The target is a bacterial quercetin dioxygenase-like cupin family protein.

Target sequence: MEDAMRSIFDNFVVISPEKQVVEESNDSSLYERLGREYDGFKGHELISAYEFGEDWATWEMHPKGDEVVILLSGKVHFRLQLESGEELLTLENSGDYIIVPKGVWHTAKVDAKAGMIFITPGEGTQHKPA

Starting antibody Fv, numbered sequentially along each chain: VH: QVQLVQSGAEVKKPGASVKVSCKAFGYTFTNYDMHWVRQAPGQGLEWVGWIDPDDGETNYAQKFQGRVTMTRDTSISTAYMELSRLRSDDTAVYYCARAQTVVNFYDIWGQGTMVTVSS VL: DIQMTQSPSSVSASVGDRVTIACRASESVINFLNWYQQRPGKAPQLLIYAASRLYSGVPSRFSGSGSGTDFTLTINSLQPEDFATYYCQQYLSLPWTFGGGTKLEIK

Predicted complex (target, then binder):
């Protein structure tokens, strides 16, 4: 509490299946460490943050759990490929959020440069071209 | 410490089958996908397929569909690749490789298993 | 399938030289591209991931660049242990495909 505040943009948070919390510096070796030090990221969650100025080049899918995406700033439209058809969800006010169900392919169109927090199950994440 | 150890070389006749094993050490076997990649003598690398050792789900390259079967035995941390109806152009070194889940690359490879198919 | 083409297929160079190896994808793979080194008789080993990220333990004389369809691996001060074959690999979509390889021979 007494230490300098940390930014989720600079330090990501890993939550273990046992609810232990580990801080991870957001540097060039981050994802190598996440793969190496967490035994395949089984049952773990990553809390991360990114800014986006452009539409995503890929679709993403998390096969092992739901993802929460929280808007901090800007405006984005998420496209989710549900079995019932594609759904478009707009995040435009700070604090707006969505839940991306496990197994659902999603991508984002960025209307205004957006900062977002992601709470992501990480394990087995896949990509495909948008 | 982390390693993949494959079964020994095989010599087979055309039309036979071969089953190559890949035993994992030093990590939780079910937490990473296992890929199989082959290399014909003097040639490049060719993807054969992968297995999720947790639930046994597989994905095979189209050219091997119907001839390859990937399985695993989680009690001994071992993945298997069986290739049937062998022909001379299946002569290759067959590698197993662990795929990282957060970023996608092969960080640990087995030593390779030479399969020679000759008439 | 995404086809990966490497050039040249082989190159001879001297210790200390700068060598570049090209990899071209048949369609954009964005930055979903890895480089592997394979020494004779050994399994491949990762050098570069995400087009430009140096894998832990790989010497800094190796570097990767490019995006989209055109990628380059550079070795800036060739050492005797760099005698090997180098492969690019795309991992954007299955099947994950490799380039045909570039054999580097040290004179």

All structures and binding effects described here are computed predictions, and none has been measured.

Would dropping VH D54R with VL F32R/R53E/L54Y from the panel mean missing a better binder?

Prediction: No, drop it; modelled binding declines sharply. In the parent sequence, VH D54 forms a salt bridge with target K42, and VL F32 rests against target T58 and H127. Arginines could repel that lysine and spoil the aromatic packing, but the variant cannot be placed reliably, and no single mutation can be blamed.

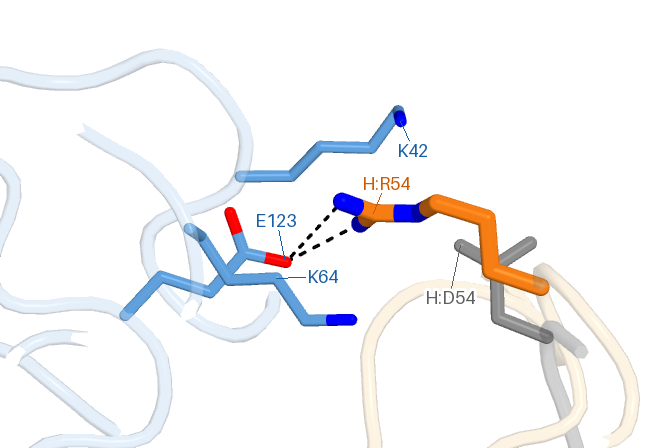
VH D54R is shown with the old side chain in gray, the new one in orange, and target K42, K64 and E123 in blue. Throughout, dashed lines are the polar contacts of just the one model drawn; the discussion ignores those that don't recur across predictions.

In which direction does VH Y32L shift affinity for the target?

Prediction: Downward; affinity is expected to drop. The tyrosine hydrogen-bonds to the backbone of target G35 and G40 and lies against D39 and G40. Leucine has neither a hydroxyl nor a flat ring, which probably explains the loss, although the variant's binding geometry is uncertain.

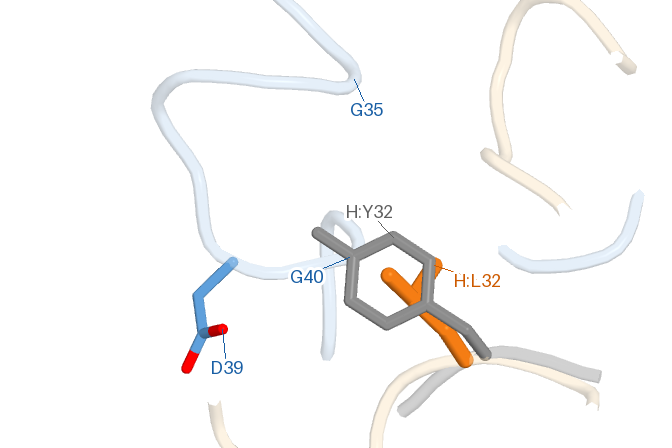
VH Y32L is shown with target G35, D39 and G40.

What does VL R53I do to affinity for the target?

Prediction: It raises the computed affinity. Both side chains touch target S28 from CDR-L2, so the contacts alone do not explain the gain. Isoleucine may offer the same packing without the cost of confining a flexible, charged group. The mutation joins the parent sequence.

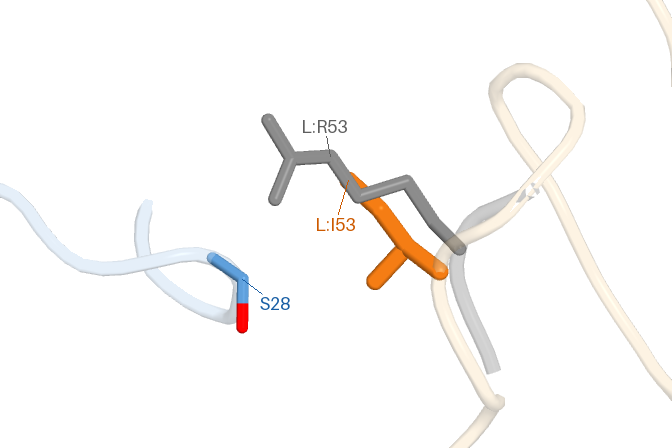
VL R53I is shown with target S28.

Is VH V102M an improvement or a regression over the parent sequence?

Prediction: An improvement in modelled binding. This CDR-H3 valine sits against target Y31, L34, G35 and F41, a largely hydrophobic patch. Methionine keeps those contacts and reaches target G122, suggesting that it fills the site more fully. The VL S56 backbone also gains a hydrogen bond to target E32. The mutation is kept.

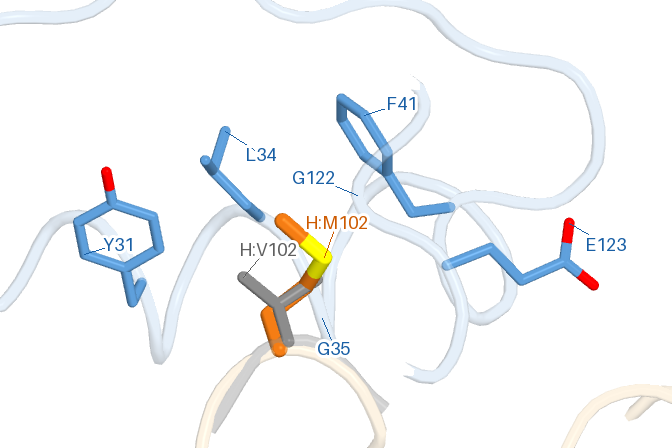
VH V102M is shown with target Y31, L34, G35, F41, G122 and E123.

If we set aside VH N31E/M102E/F105R with VL I30W, do we miss a better binder?

Prediction: No; predicted binding is far weaker. No dependable complex emerges, so the parent sequence supplies the only clues. VH N31E puts an acid where asparagine hydrogen-bonds to target D39, and VH M102E brings charge to the hydrophobic patch. Either could hurt, as could the other two mutations.

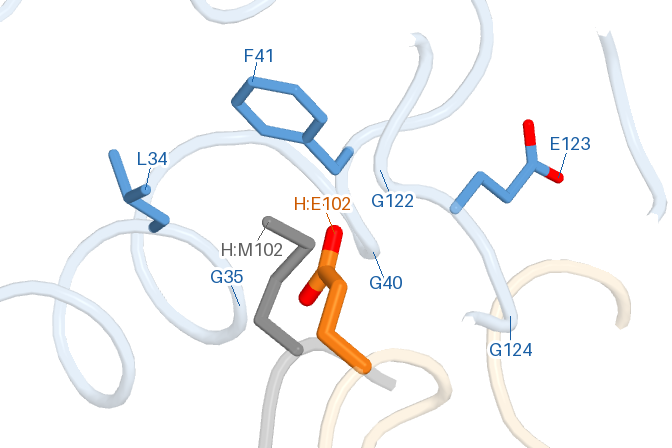
VH M102E, laid onto the pose of the parent sequence, is shown with target L34, G35, G40, F41, G122, E123 and G124.

Which way does VL S93D move affinity?

Prediction: Neither way; computed affinity stays about the same. The CDR-L3 serine has no lasting contact with the target, while aspartate touches target P129. That addition apparently counts for little, and serine stays.

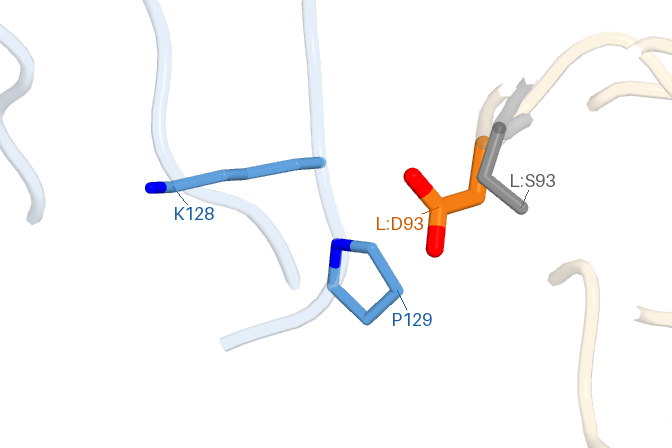
VL S93D is shown with target K128 and P129.

What effect does VH Q100N have on affinity?

Prediction: It raises the modelled affinity. Both amides lie against target G35, but the shorter asparagine also hydrogen-bonds to the backbone of target E32. Nearby, VH T101 gains a backbone-to-backbone hydrogen bond with target G124, and VH F105 settles against target E32. The shorter side chain may seat CDR-H3 better, and it is carried forward.

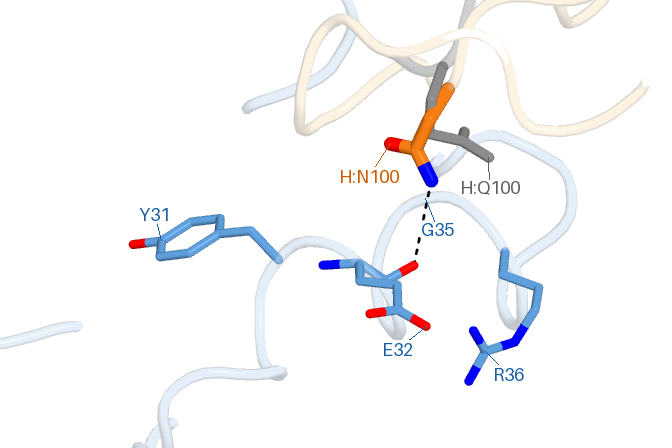
VH Q100N is shown with target Y31, E32, G35 and R36.

In terms of binding, is VH D33Y/E57V/V103A with VL S93D an improvement or a regression?

Prediction: A predicted improvement. Unlike the aspartate it replaces, VH Y33 grazes target P63, K64 and G124. VH A103 retains valine's contact with target Y31, VL D93 meets target P129, and VH position 57 still has no steady partner.

Elsewhere, VH D55 gains a salt bridge to target K64. Against that, VH T101 stops packing against target G40, and VL Y49 and S56 lose hydrogen bonds to target S28 and E32, respectively. The salt bridge may outweigh these losses, but no one mutation can take the credit. All four enter the parent sequence.

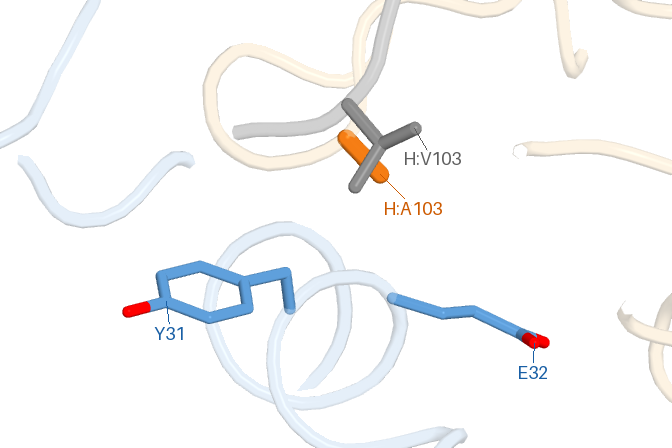
VH V103A is shown with target Y31 and E32.

Would leaving VH M102D off the panel cost us a better binder?

Prediction: No, drop it; binding is expected to decline. Aspartate still touches target Y31, L34, G35 and F41 but falls short of G122, and VH T101 loses its hydrogen bonds to target G40 and G124. Burying a carboxylate among nonpolar side chains is probably costly, so methionine stays.

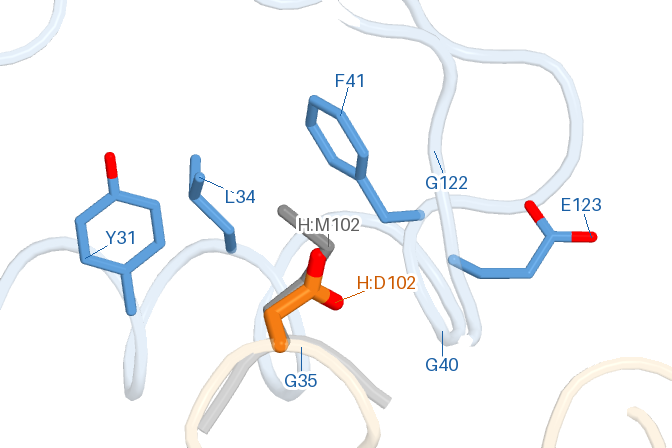
VH M102D is shown with target Y31, L34, G35, G40, F41, G122 and E123.

In which direction does VL V29I shift affinity?

Prediction: Neither; modelled affinity is essentially unchanged. This CDR-L1 position makes no steady target contact with either residue, so the extra carbon seems to have little to offer. The parent sequence keeps valine.

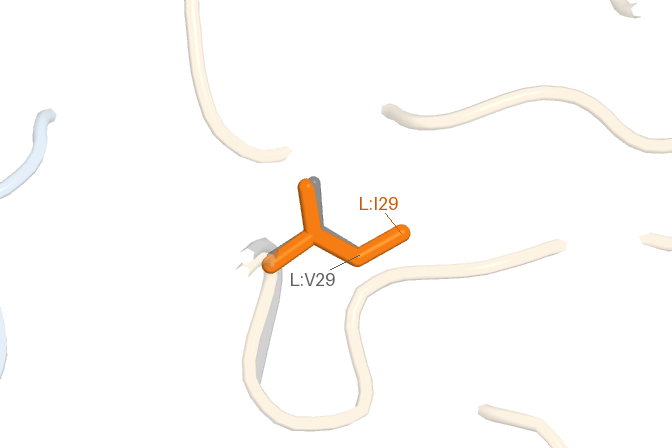
VL V29I is shown, with no target residue near enough to draw.

What does VL I30V do to affinity?

Prediction: It leaves the computed affinity about where it was. Isoleucine rests on target A57, whereas the smaller valine only brushes A57 and T58. VL L92 picks up contacts with target T58 and K128, which may compensate. The mutation is not adopted.

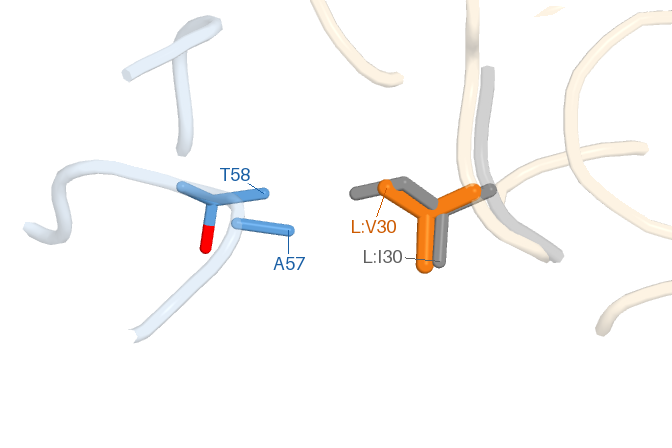
VL I30V is shown with target A57 and T58.

Is the VH N31I variant an improvement or a regression?

Prediction: Neither; predicted binding is on par. Isoleucine still touches target D39 but gives up asparagine's hydrogen bonds to it and the contact with target K42. VH T28 and Y32 also lose hydrogen bonds, to target D39 and G35. Meanwhile, VH Y33 gains one to target E123 and packs against E123 and G124, perhaps balancing the losses within CDR-H1. Asparagine stays.

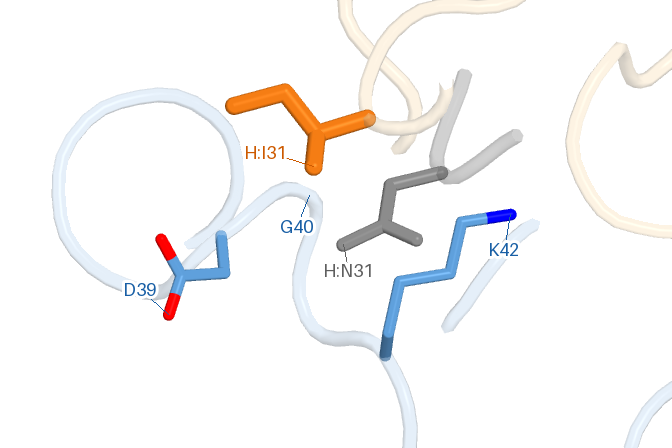
VH N31I is shown with target D39, G40 and K42.

Would discarding VL L94E mean missing a better binder?

Prediction: No, it is expected to bind about the same. Neither leucine nor glutamate engages the target steadily, which probably explains why such a large chemical change is tolerated. The parent sequence is unchanged.

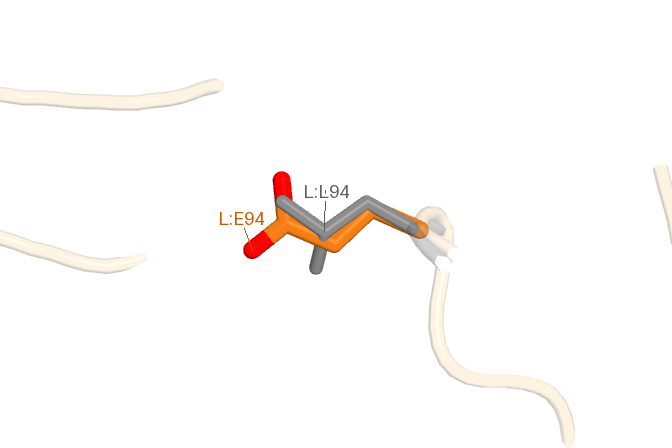
VL L94E is shown, with no target residue near enough to draw.

Which way does VH F105I/Y106L with VL V29I/L94E move affinity?

Prediction: Upward; modelled affinity rises. VH I105 only skims target E32, where phenylalanine packs, and the other three positions remain without steady contacts. VH Y33 gains packing on target G124, while VH T101 rearranges its hydrogen bond to G124 and loses the one to target G40. VH A103 leaves target Y31, and VH D52 ends up near the like-charged target E123.

These mixed changes do not clearly explain the gain. Each VL mutation is neutral alone, which points toward the VH pair or a combined effect. All four are kept.

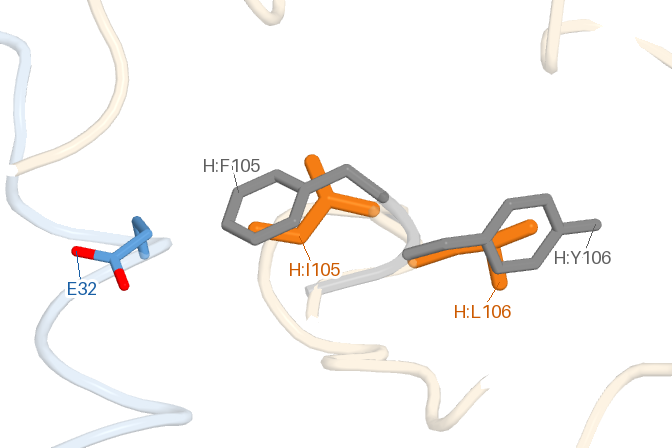
VH F105I/Y106L is shown with target E32.

What does VH N100D do to affinity for the target?

Prediction: It lowers the computed affinity. Aspartate still touches target G35 but loses the hydrogen bond to the backbone of target E32, and VH Y33 comes off target G124. New hydrogen bonds from VL Y49 and S56 to target E32 do not make up the difference. The likely problem is trading an amide donor for a negative charge near a backbone carbonyl. Asparagine stays.

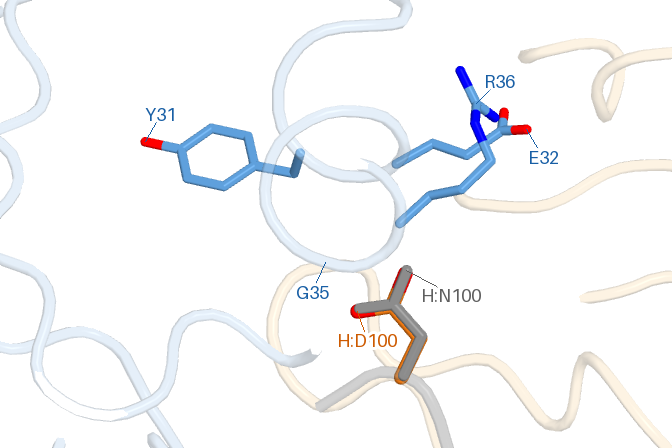
VH N100D is shown with target Y31, E32, G35 and R36.

The best design overall carries VH D33Y/E57V/Q100N/V102M/V103A/F105I/Y106L and VL V29I/R53I/S93D/L94E. It has a confidently modelled interface and is predicted to bind far better than the starting antibody.

Final sequence: VH: QVQLVQSGAEVKKPGASVKVSCKAFGYTFTNYYMHWVRQAPGQGLEWVGWIDPDDGVTNYAQKFQGRVTMTRDTSISTAYMELSRLRSDDTAVYYCARANTMANILDIWGQGTMVTVSS VL: DIQMTQSPSSVSASVGDRVTIACRASESIINFLNWYQQRPGKAPQLLIYAASILYSGVPSRFSGSGSGTDFTLTINSLQPEDFATYYCQQYLDEPWTFGGGTKLEIK

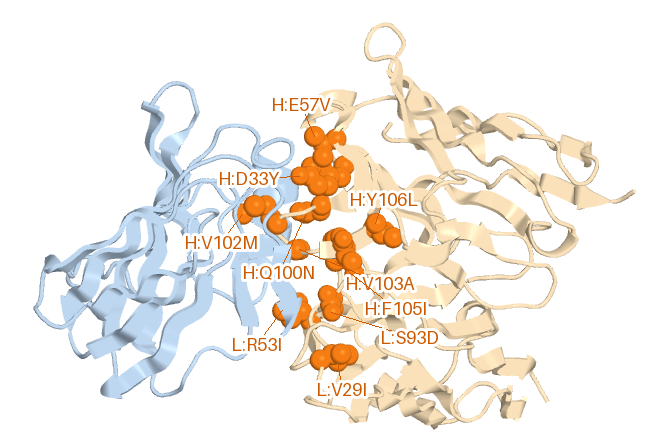
The final complex is shown with the target in pale blue, the binder in pale orange, and side chains that differ from the start as orange spheres.

Against this target, the predictions favor a long, nonpolar side chain such as methionine at VH 102, facing target Y31, L34 and F41. They also favor a short amide at VH 100 to bond with the backbone of target E32, tyrosine at VH 32 for the backbone of target G35 and G40, and isoleucine over arginine at VL 53. Acidic VH D52, D54 and D55 pair with target K42 and K64, and aromatic VL F32 covers target T58 and H127, although no variant isolates their contributions.

VH 31 and VL 29, 30, 93 and 94 tolerate the single mutations tried. The predictions argue against acids at VH 100 or 102, against leucine at VH 32 and, less certainly, against positive charge facing the target's lysines.